Interviewer: The starting design is a 73-residue minibinder against an ATP-grasp domain-containing protein from Bacteroidota.

Target sequence: MTKPILLIPEKTDPETEQVFEAWAKQGGEVKRLGKYWIEDEELAQQQIAIYGNQAFAFVLAQIYNVELISPDDTLIVRLDHTWTKRFIQLKQIDQLKESDFPVFIKPVIPKMFIAGIFQTLHDFKQAVSGLTDREEILVSTIVNNITAEARCYIKGNTVKDLALYEGAADLSTGRQFVSAFLEENKAGLPEVVVIDIAHSEDTGWFILEFNACWGAGLNSCEAENVIDCIIGATVNH

Starting binder: MSEKADELVSYFREKLEKVSLKEVVDFLSDVFEEEDDVFRMFEEFDSKEELEFFLKLLLRDERFRKRIEKALN

The predicted pose of the binder on its target:
Amino acid sequence: MTKPILLIPEKTDPETEQVFEAWAKQGGEVKRLGKYWIEDEELAQQQIAIYGNQAFAFVLAQIYNVELISPDDTLIVRLDHTWTKRFIQLKQIDQLKESDFPVFIKPVIPKMFIAGIFQTLHDFKQAVSGLTDREEILVSTIVNNITAEARCYIKGNTVKDLALYEGAADLSTGRQFVSAFLEENKAGLPEVVVIDIAHSEDTGWFILEFNACWGAGLNSCEAENVIDCIIGATVNH
Amino acid sequence: MSEKADELVSYFREKLEKVSLKEVVDFLSDVFEEEDDVFRMFEEFDSKEELEFFLKLLLRDERFRKRIEKALN
């Protein structure tokens, strides 16, 4: 079985170097790309894997005709609130009313506006000025007293690593939480996915968000433990 | 099929006939200035044709297309 060539940006950071080293340790080849929008004839005939930012990954996937495994942007809306410890709804901007506030709001498409808790409809409307009224948003009730956040890498039904990246909490209970979540929800998840979880003194652990393994940082997870998730996020033909 | 992506590519193709590569690069860099990796790659284009090809691929991604569309309004 041929190990894919891992493609990473030429400009790198400590975490990407750890991913490089983990793949190289398994005997995988790694290639750094600067002008990645220029097709490399050598790569066009190879099995590849991609690790990098959204532009890097999406452009490379088109050039080399591979598929990126990514969680659906609205996956979290379909979870039972017992896993999210909050009520999350997909709405359009024009569907919010004064009575909905205060409420947490984030754009479905990243970076369209700054996510956060909005106190009033007026404040929200100012923040989204310039967007169409039909732009999709995620609207969530507020979880208070968050004490920790952790990143979890998943392959199939297996937790490959779980590490705190913010605050402090008992990770043994966090691992138990993720295991229970996978037992109930694995059919609706991508084969590889990053799951961020948070802990609140009021609610315990809950699902915070999902990220794609080809584009997520390690956030204290060990590259050696998660490299198969990262490599597995690119599907060759 | 992303007709909106094709329309936006056509807009930039026409713009590049009227203004310099640097002017278009500066606009796109400003749209993504908070994302260092994306911001800096726009400085790497050597020709209008290279930039146009890149945009043809990039703008199929709704996330990039809509941010550019917001900035053009």

How does the binder sit?

Designer: All structures and binding outcomes here are computed predictions rather than measurements. The binder's M41, E44, F45, E50 and F54, running from helix 3 into helix 4, gather around target W37 in a loop. Binder L57 through F64 lie along a target helix bearing Q54, A55, F58, V59, Q62 and I63. Helix 5 also reaches the target loop from I109 to M112.

Interviewer: The starting design is our template, the best so far, against which a candidate is judged. What does K66→H in helix 5 do?

Designer: The modelled interface deteriorates. Lysine rests against target I109 and M112 and forms a salt bridge with target E135. Histidine keeps the nonpolar contacts but loses the bridge, probably because it is shorter and mostly uncharged. Binder E50 also loses its hydrogen bond to target W37.

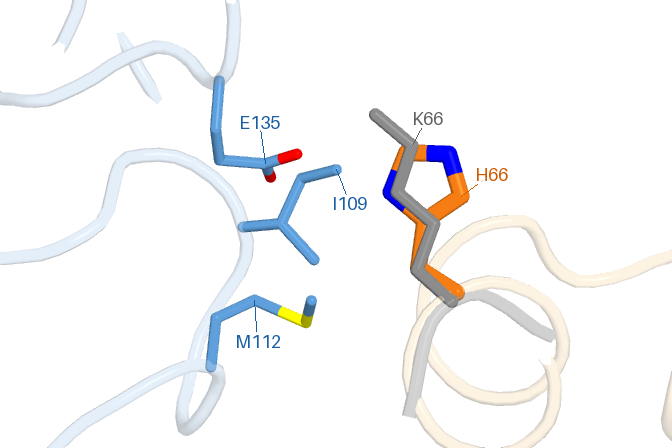
K66→H, with the old side chain in gray, the new one in orange, and target I109, M112 and E135 in blue. In every panel, a dashed line is a polar contact in that particular model; the text follows the consensus of the predictions, so the two can differ.

Interviewer: What about E62→Q, in the same helix?

Designer: The modelled interface holds steady. Both side chains touch target I109, which suggests that this contact does not depend on the negative charge. The template keeps E62.

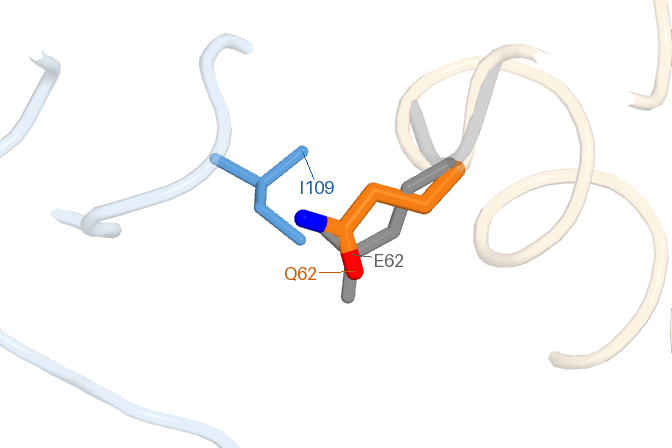
E62→Q beside target I109.

Interviewer: And K66→Y?

Designer: With tyrosine, the modelled interface deteriorates. The ring meets target I109 and M112, but the salt bridge to E135 goes, and binder K70 loses touch with target L131. Histidine and tyrosine both give up that bridge, so lysine's charge seems to matter.

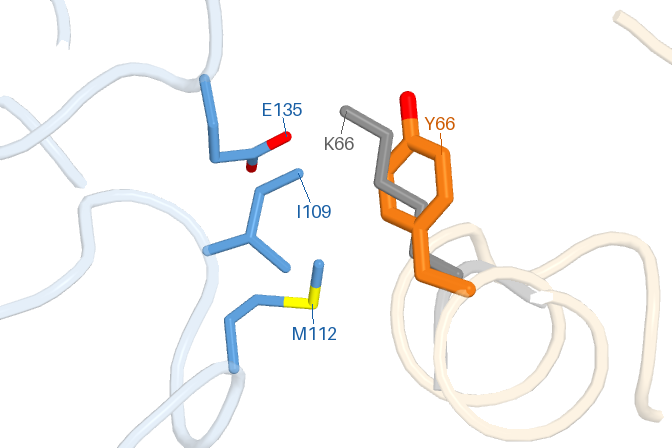
K66→Y with target I109, M112 and E135.

Interviewer: How does F54→Y/L57→I in helix 4 fare?

Designer: It leaves the modelled interface about the same. Tyrosine retains phenylalanine's contacts with target Y36, W37 and V59 and adds a hydrogen bond to Y36. Isoleucine still meets target V59, Q62 and I63, but lacks leucine's backbone hydrogen bond to Q62. Binder N73 gains a hydrogen bond to the backbone of target G130. Gains and losses may cancel, and neither substitution is kept.

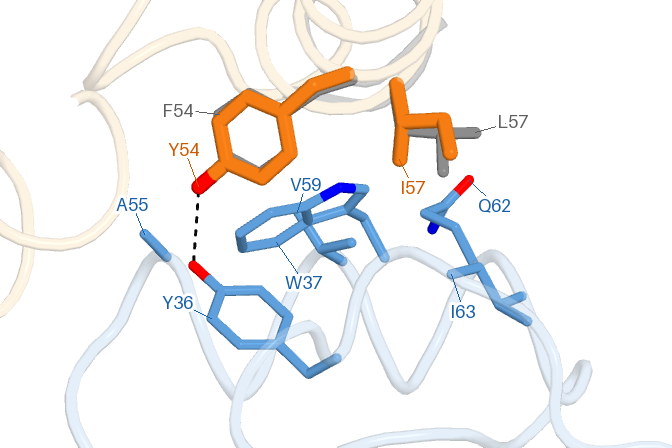
F54→Y/L57→I among target Y36, W37, A55, V59, Q62 and I63.

Interviewer: What happens with L58→F, also in helix 4?

Designer: The modelled interface improves, and this candidate becomes the template. Leucine and phenylalanine both sit against target A55, so the contacts alone don't explain the gain. Possibly the broader ring better fills the space over that small alanine.

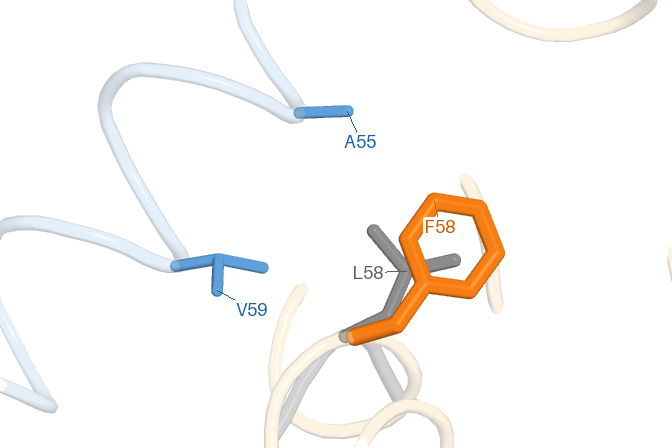
L58→F near target A55 and V59.

Interviewer: And F45→A, in the loop after helix 3?

Designer: The modelled interface deteriorates sharply. Phenylalanine lies against target W37, while alanine has no lasting target contact. Target K35 also loses its hydrogen bond to binder E44's backbone and the salt bridges it makes with D46 and E50 in the template. Binder F58 picks up target V59, without rescuing the candidate. The F45 ring probably both covers the tryptophan and positions its polar neighbours, and it stays.

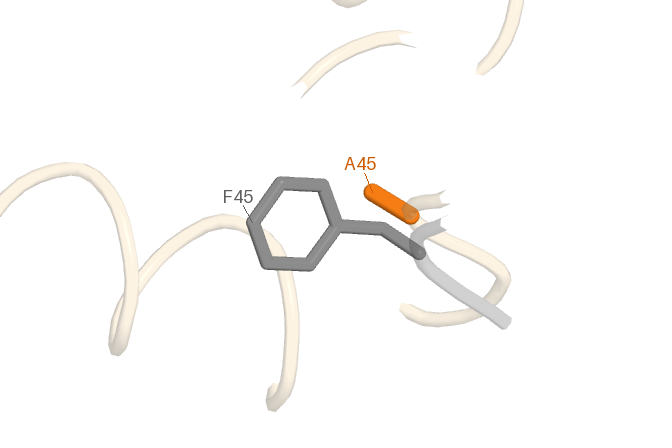
F45→A, with the old binder overlaid on the new pose and no target residue near enough to draw.

Interviewer: What comes of M41→V/L57→N, in helices 3 and 4?

Designer: A large deterioration of the modelled interface. Valine preserves methionine's contacts with target Y36 and W37, while asparagine keeps target V59 and Q62 but loses I63 and the backbone hydrogen bond to Q62. Binder F53 newly touches target W37, and binder F58 reaches target V59. This pair alone cannot tell us which substitution is responsible.

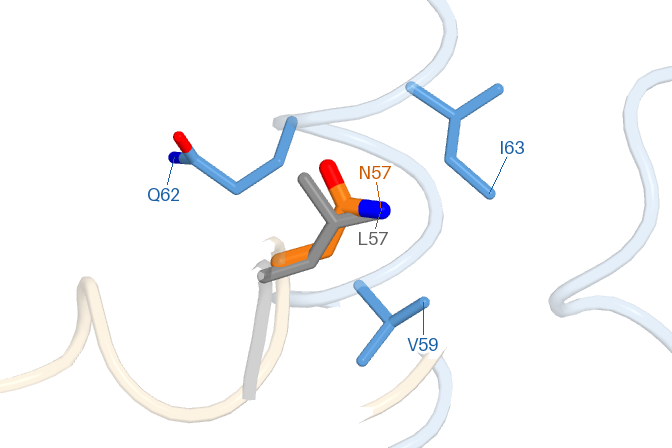
The L57→N substitution of this pair, with target V59, Q62 and I63.

Interviewer: What about L57→N by itself?

Designer: The modelled interface again deteriorates severely, so the damage does not require M41→V. The same contact with target I63 and bond to Q62 disappear. Binder F54 also leaves target Y36, though binder F58 gains target V59. A polar amide is probably a poor match for the greasy patch formed by target V59 and I63. Leucine remains.

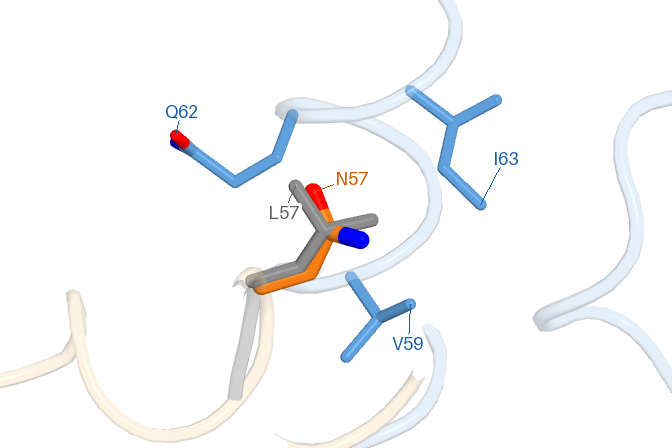
L57→N alone, with target V59, Q62 and I63.

Interviewer: How does F64→Y in helix 5 turn out?

Designer: The modelled interface is essentially unchanged. Either ring rests on target Q54 and A55, and tyrosine adds a hydrogen bond to the A55 backbone. That bond may only repay the cost of taking the hydroxyl out of water. The template stays as it is.

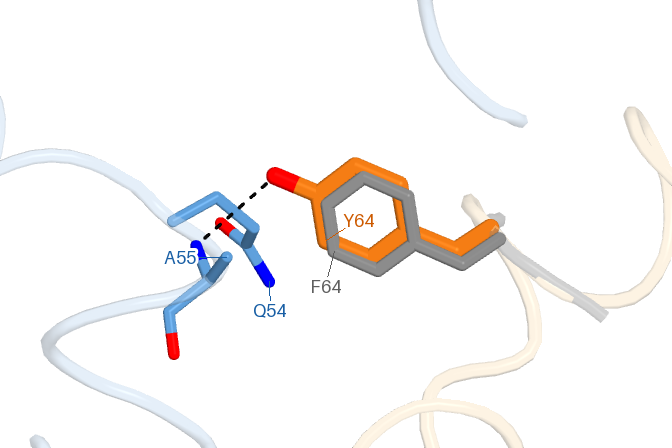
F64→Y against target Q54 and A55.

Interviewer: And next door, R63→T?

Designer: There is no real change in the modelled interface. Arginine touches target I109 and P110, whereas threonine reaches only I109. Arginine's length and charge appear dispensable, but threonine brings no advantage and is not adopted.

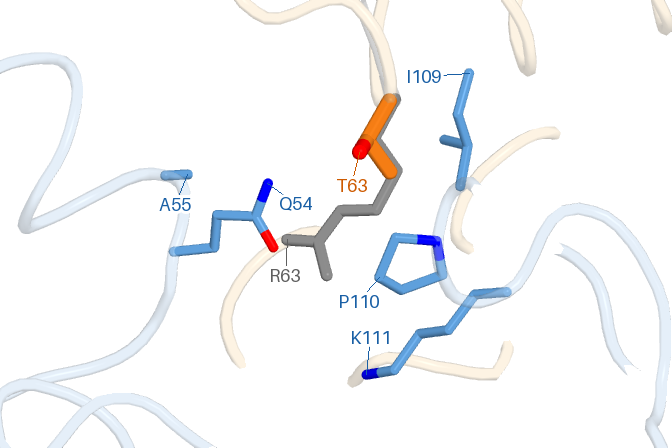
R63→T with target Q54, A55, I109, P110 and K111.

Interviewer: What does E44→P do at the end of helix 3?

Designer: The modelled interface stays level, so the template keeps glutamate. Proline maintains the backbone hydrogen bond to target K35 but drops the contact with W37. Elsewhere, binder V38 meets target W37 and binder N73 bonds to the backbone of target G130, while binder D37 and M41 part from target N53 and Y36, respectively. These shifts may offset one another.

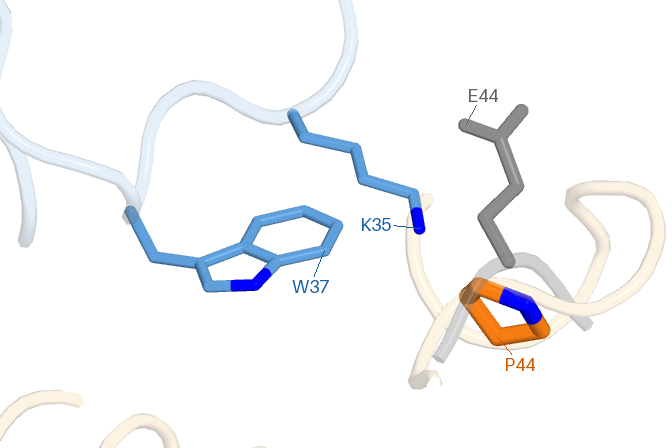
E44→P beside target K35 and W37.

Interviewer: And V38→G, earlier in that helix?

Designer: This time the modelled interface deteriorates. Valine only grazes target A55, and glycine has no stable contact. Binder D37 loses target N53 and binder M41 loses target Y36, although binder K66 adds packing against target E135. Those same losses are tolerated with E44→P, so a likelier cause is that flexible glycine weakens the helix or its internal packing.

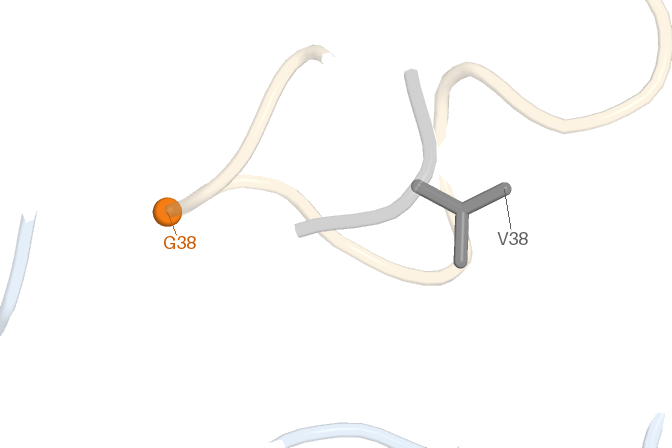
V38→G, with the old binder superimposed on the new pose and no target residue within drawing range.

Interviewer: What about F58→S/D61→E, in helix 4 and the following loop?

Designer: The modelled interface deteriorates greatly. Serine gives up the ring's contact with target A55 and merely brushes V59 and Q62. Glutamate still leans on the target's own F58 but lacks aspartate's hydrogen bond to target Q54, which binder F64 also stops touching. Lost nonpolar bulk and altered hydrogen-bond geometry are both plausible causes, and neither substitution is isolated.

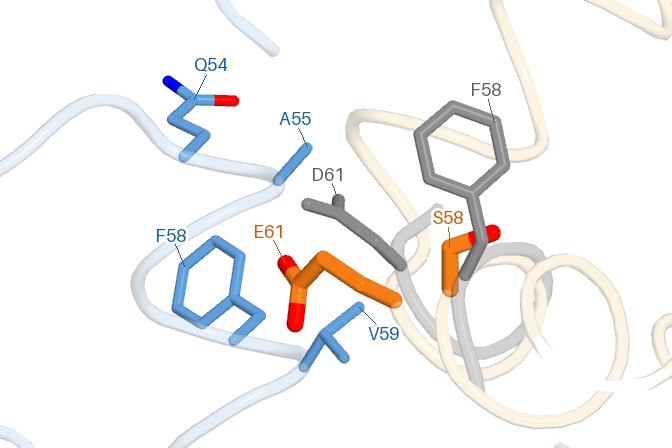
Binder F58→S/D61→E with target Q54, A55, F58 and V59.

Interviewer: How does E44→Y compare with the template?

Designer: It makes the modelled interface deteriorate. Like glutamate, tyrosine touches target W37 and bonds through its backbone to target K35, so the contacts offer no explanation. Loss of charge alone is an unlikely reason, since neutral proline is tolerated here.

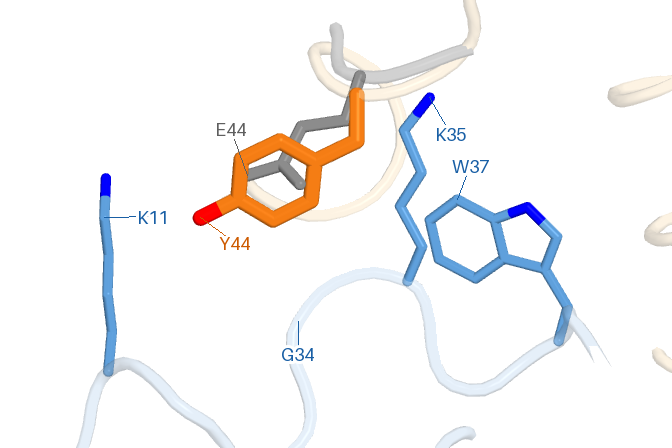
E44→Y with target K11, G34, K35 and W37.

Interviewer: And D37→F, in helix 3?

Designer: The modelled interface deteriorates here too. Aspartate lies against target N53, but phenylalanine finds no consistent partner. Binder E44 loses target W37, while binder M41 gains target A55. A small polar side chain seems to suit this spot better than a bulky nonpolar ring, and D37 stays.

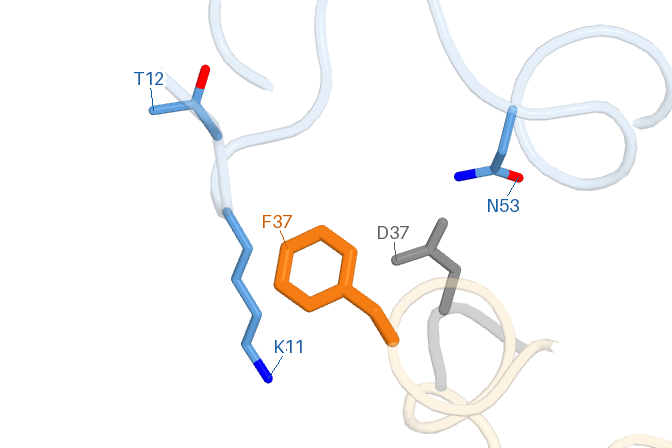
D37→F near target K11, T12 and N53.

Interviewer: What happens with R63→Y/F64→Y in helix 5?

Designer: The modelled interface improves, and both substitutions enter the template. Where arginine meets target I109 and P110, Y63 meets I109, K111 and M112, whose long carbon chains can suit an aromatic ring. Y64 keeps target Q54 and A55 and adds the hydrogen bond to the A55 backbone. Binder E50 loses its salt bridge to target K35, and binder K70 its contact with target L131. Since F64→Y alone is neutral, R63→Y appears to make the difference, though it may need Y64 beside it.

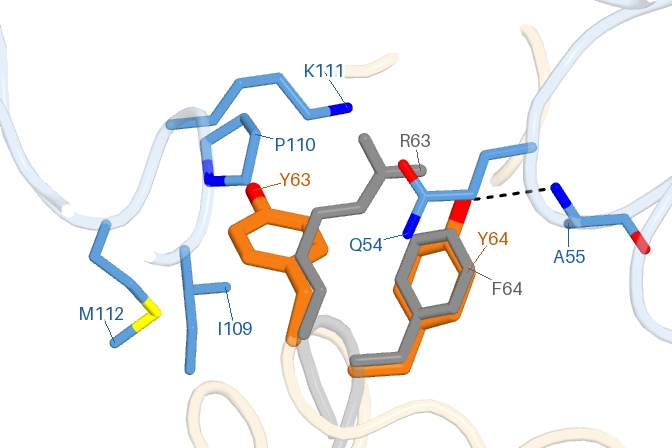
R63→Y/F64→Y with target Q54, A55, I109, P110, K111 and M112.

Interviewer: Which design is best overall?

Designer: The one carrying L58→F/R63→Y/F64→Y. Its modelled interface improves greatly over the start and is predicted with confidence.

Final binder: MSEKADELVSYFREKLEKVSLKEVVDFLSDVFEEEDDVFRMFEEFDSKEELEFFLKLFLRDEYYRKRIEKALN

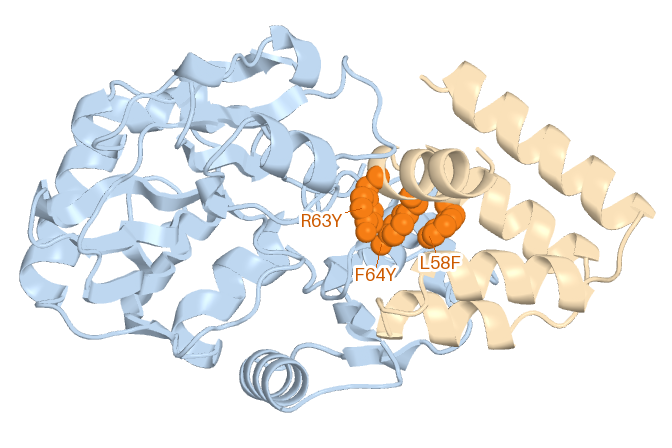
The whole final complex, with the target in pale blue, the binder in pale orange and the side chains of L58→F/R63→Y/F64→Y as orange spheres.

Interviewer: So what does this target want from a binder?

Designer: The predictions favor nonpolar and aromatic contacts bordered by well-placed polar groups. Around target W37, they favor a ring at binder position 45, accompanied by M41, E50 and F54, with binder D46 and the E44 backbone holding target K35. Along the target helix, they favor an aliphatic side chain at binder 57, phenylalanine at 58 and a retained ring at 64, with D61 bonding to target Q54. At the target's I109 to M112 loop, they favor binder Y63, in the company of Y64, and a lysine at 66 that reaches target E135.

They disfavor shrinking binder F45, putting asparagine at 57, combining serine at 58 with glutamate at 61, or trading the charge at 66 for a ring. Glycine at 38, phenylalanine at 37 and tyrosine at 44 also fare poorly. Aromatic rings appear to help only where the target offers a fitting surface, and an extra hydrogen bond does not by itself ensure a better modelled interface.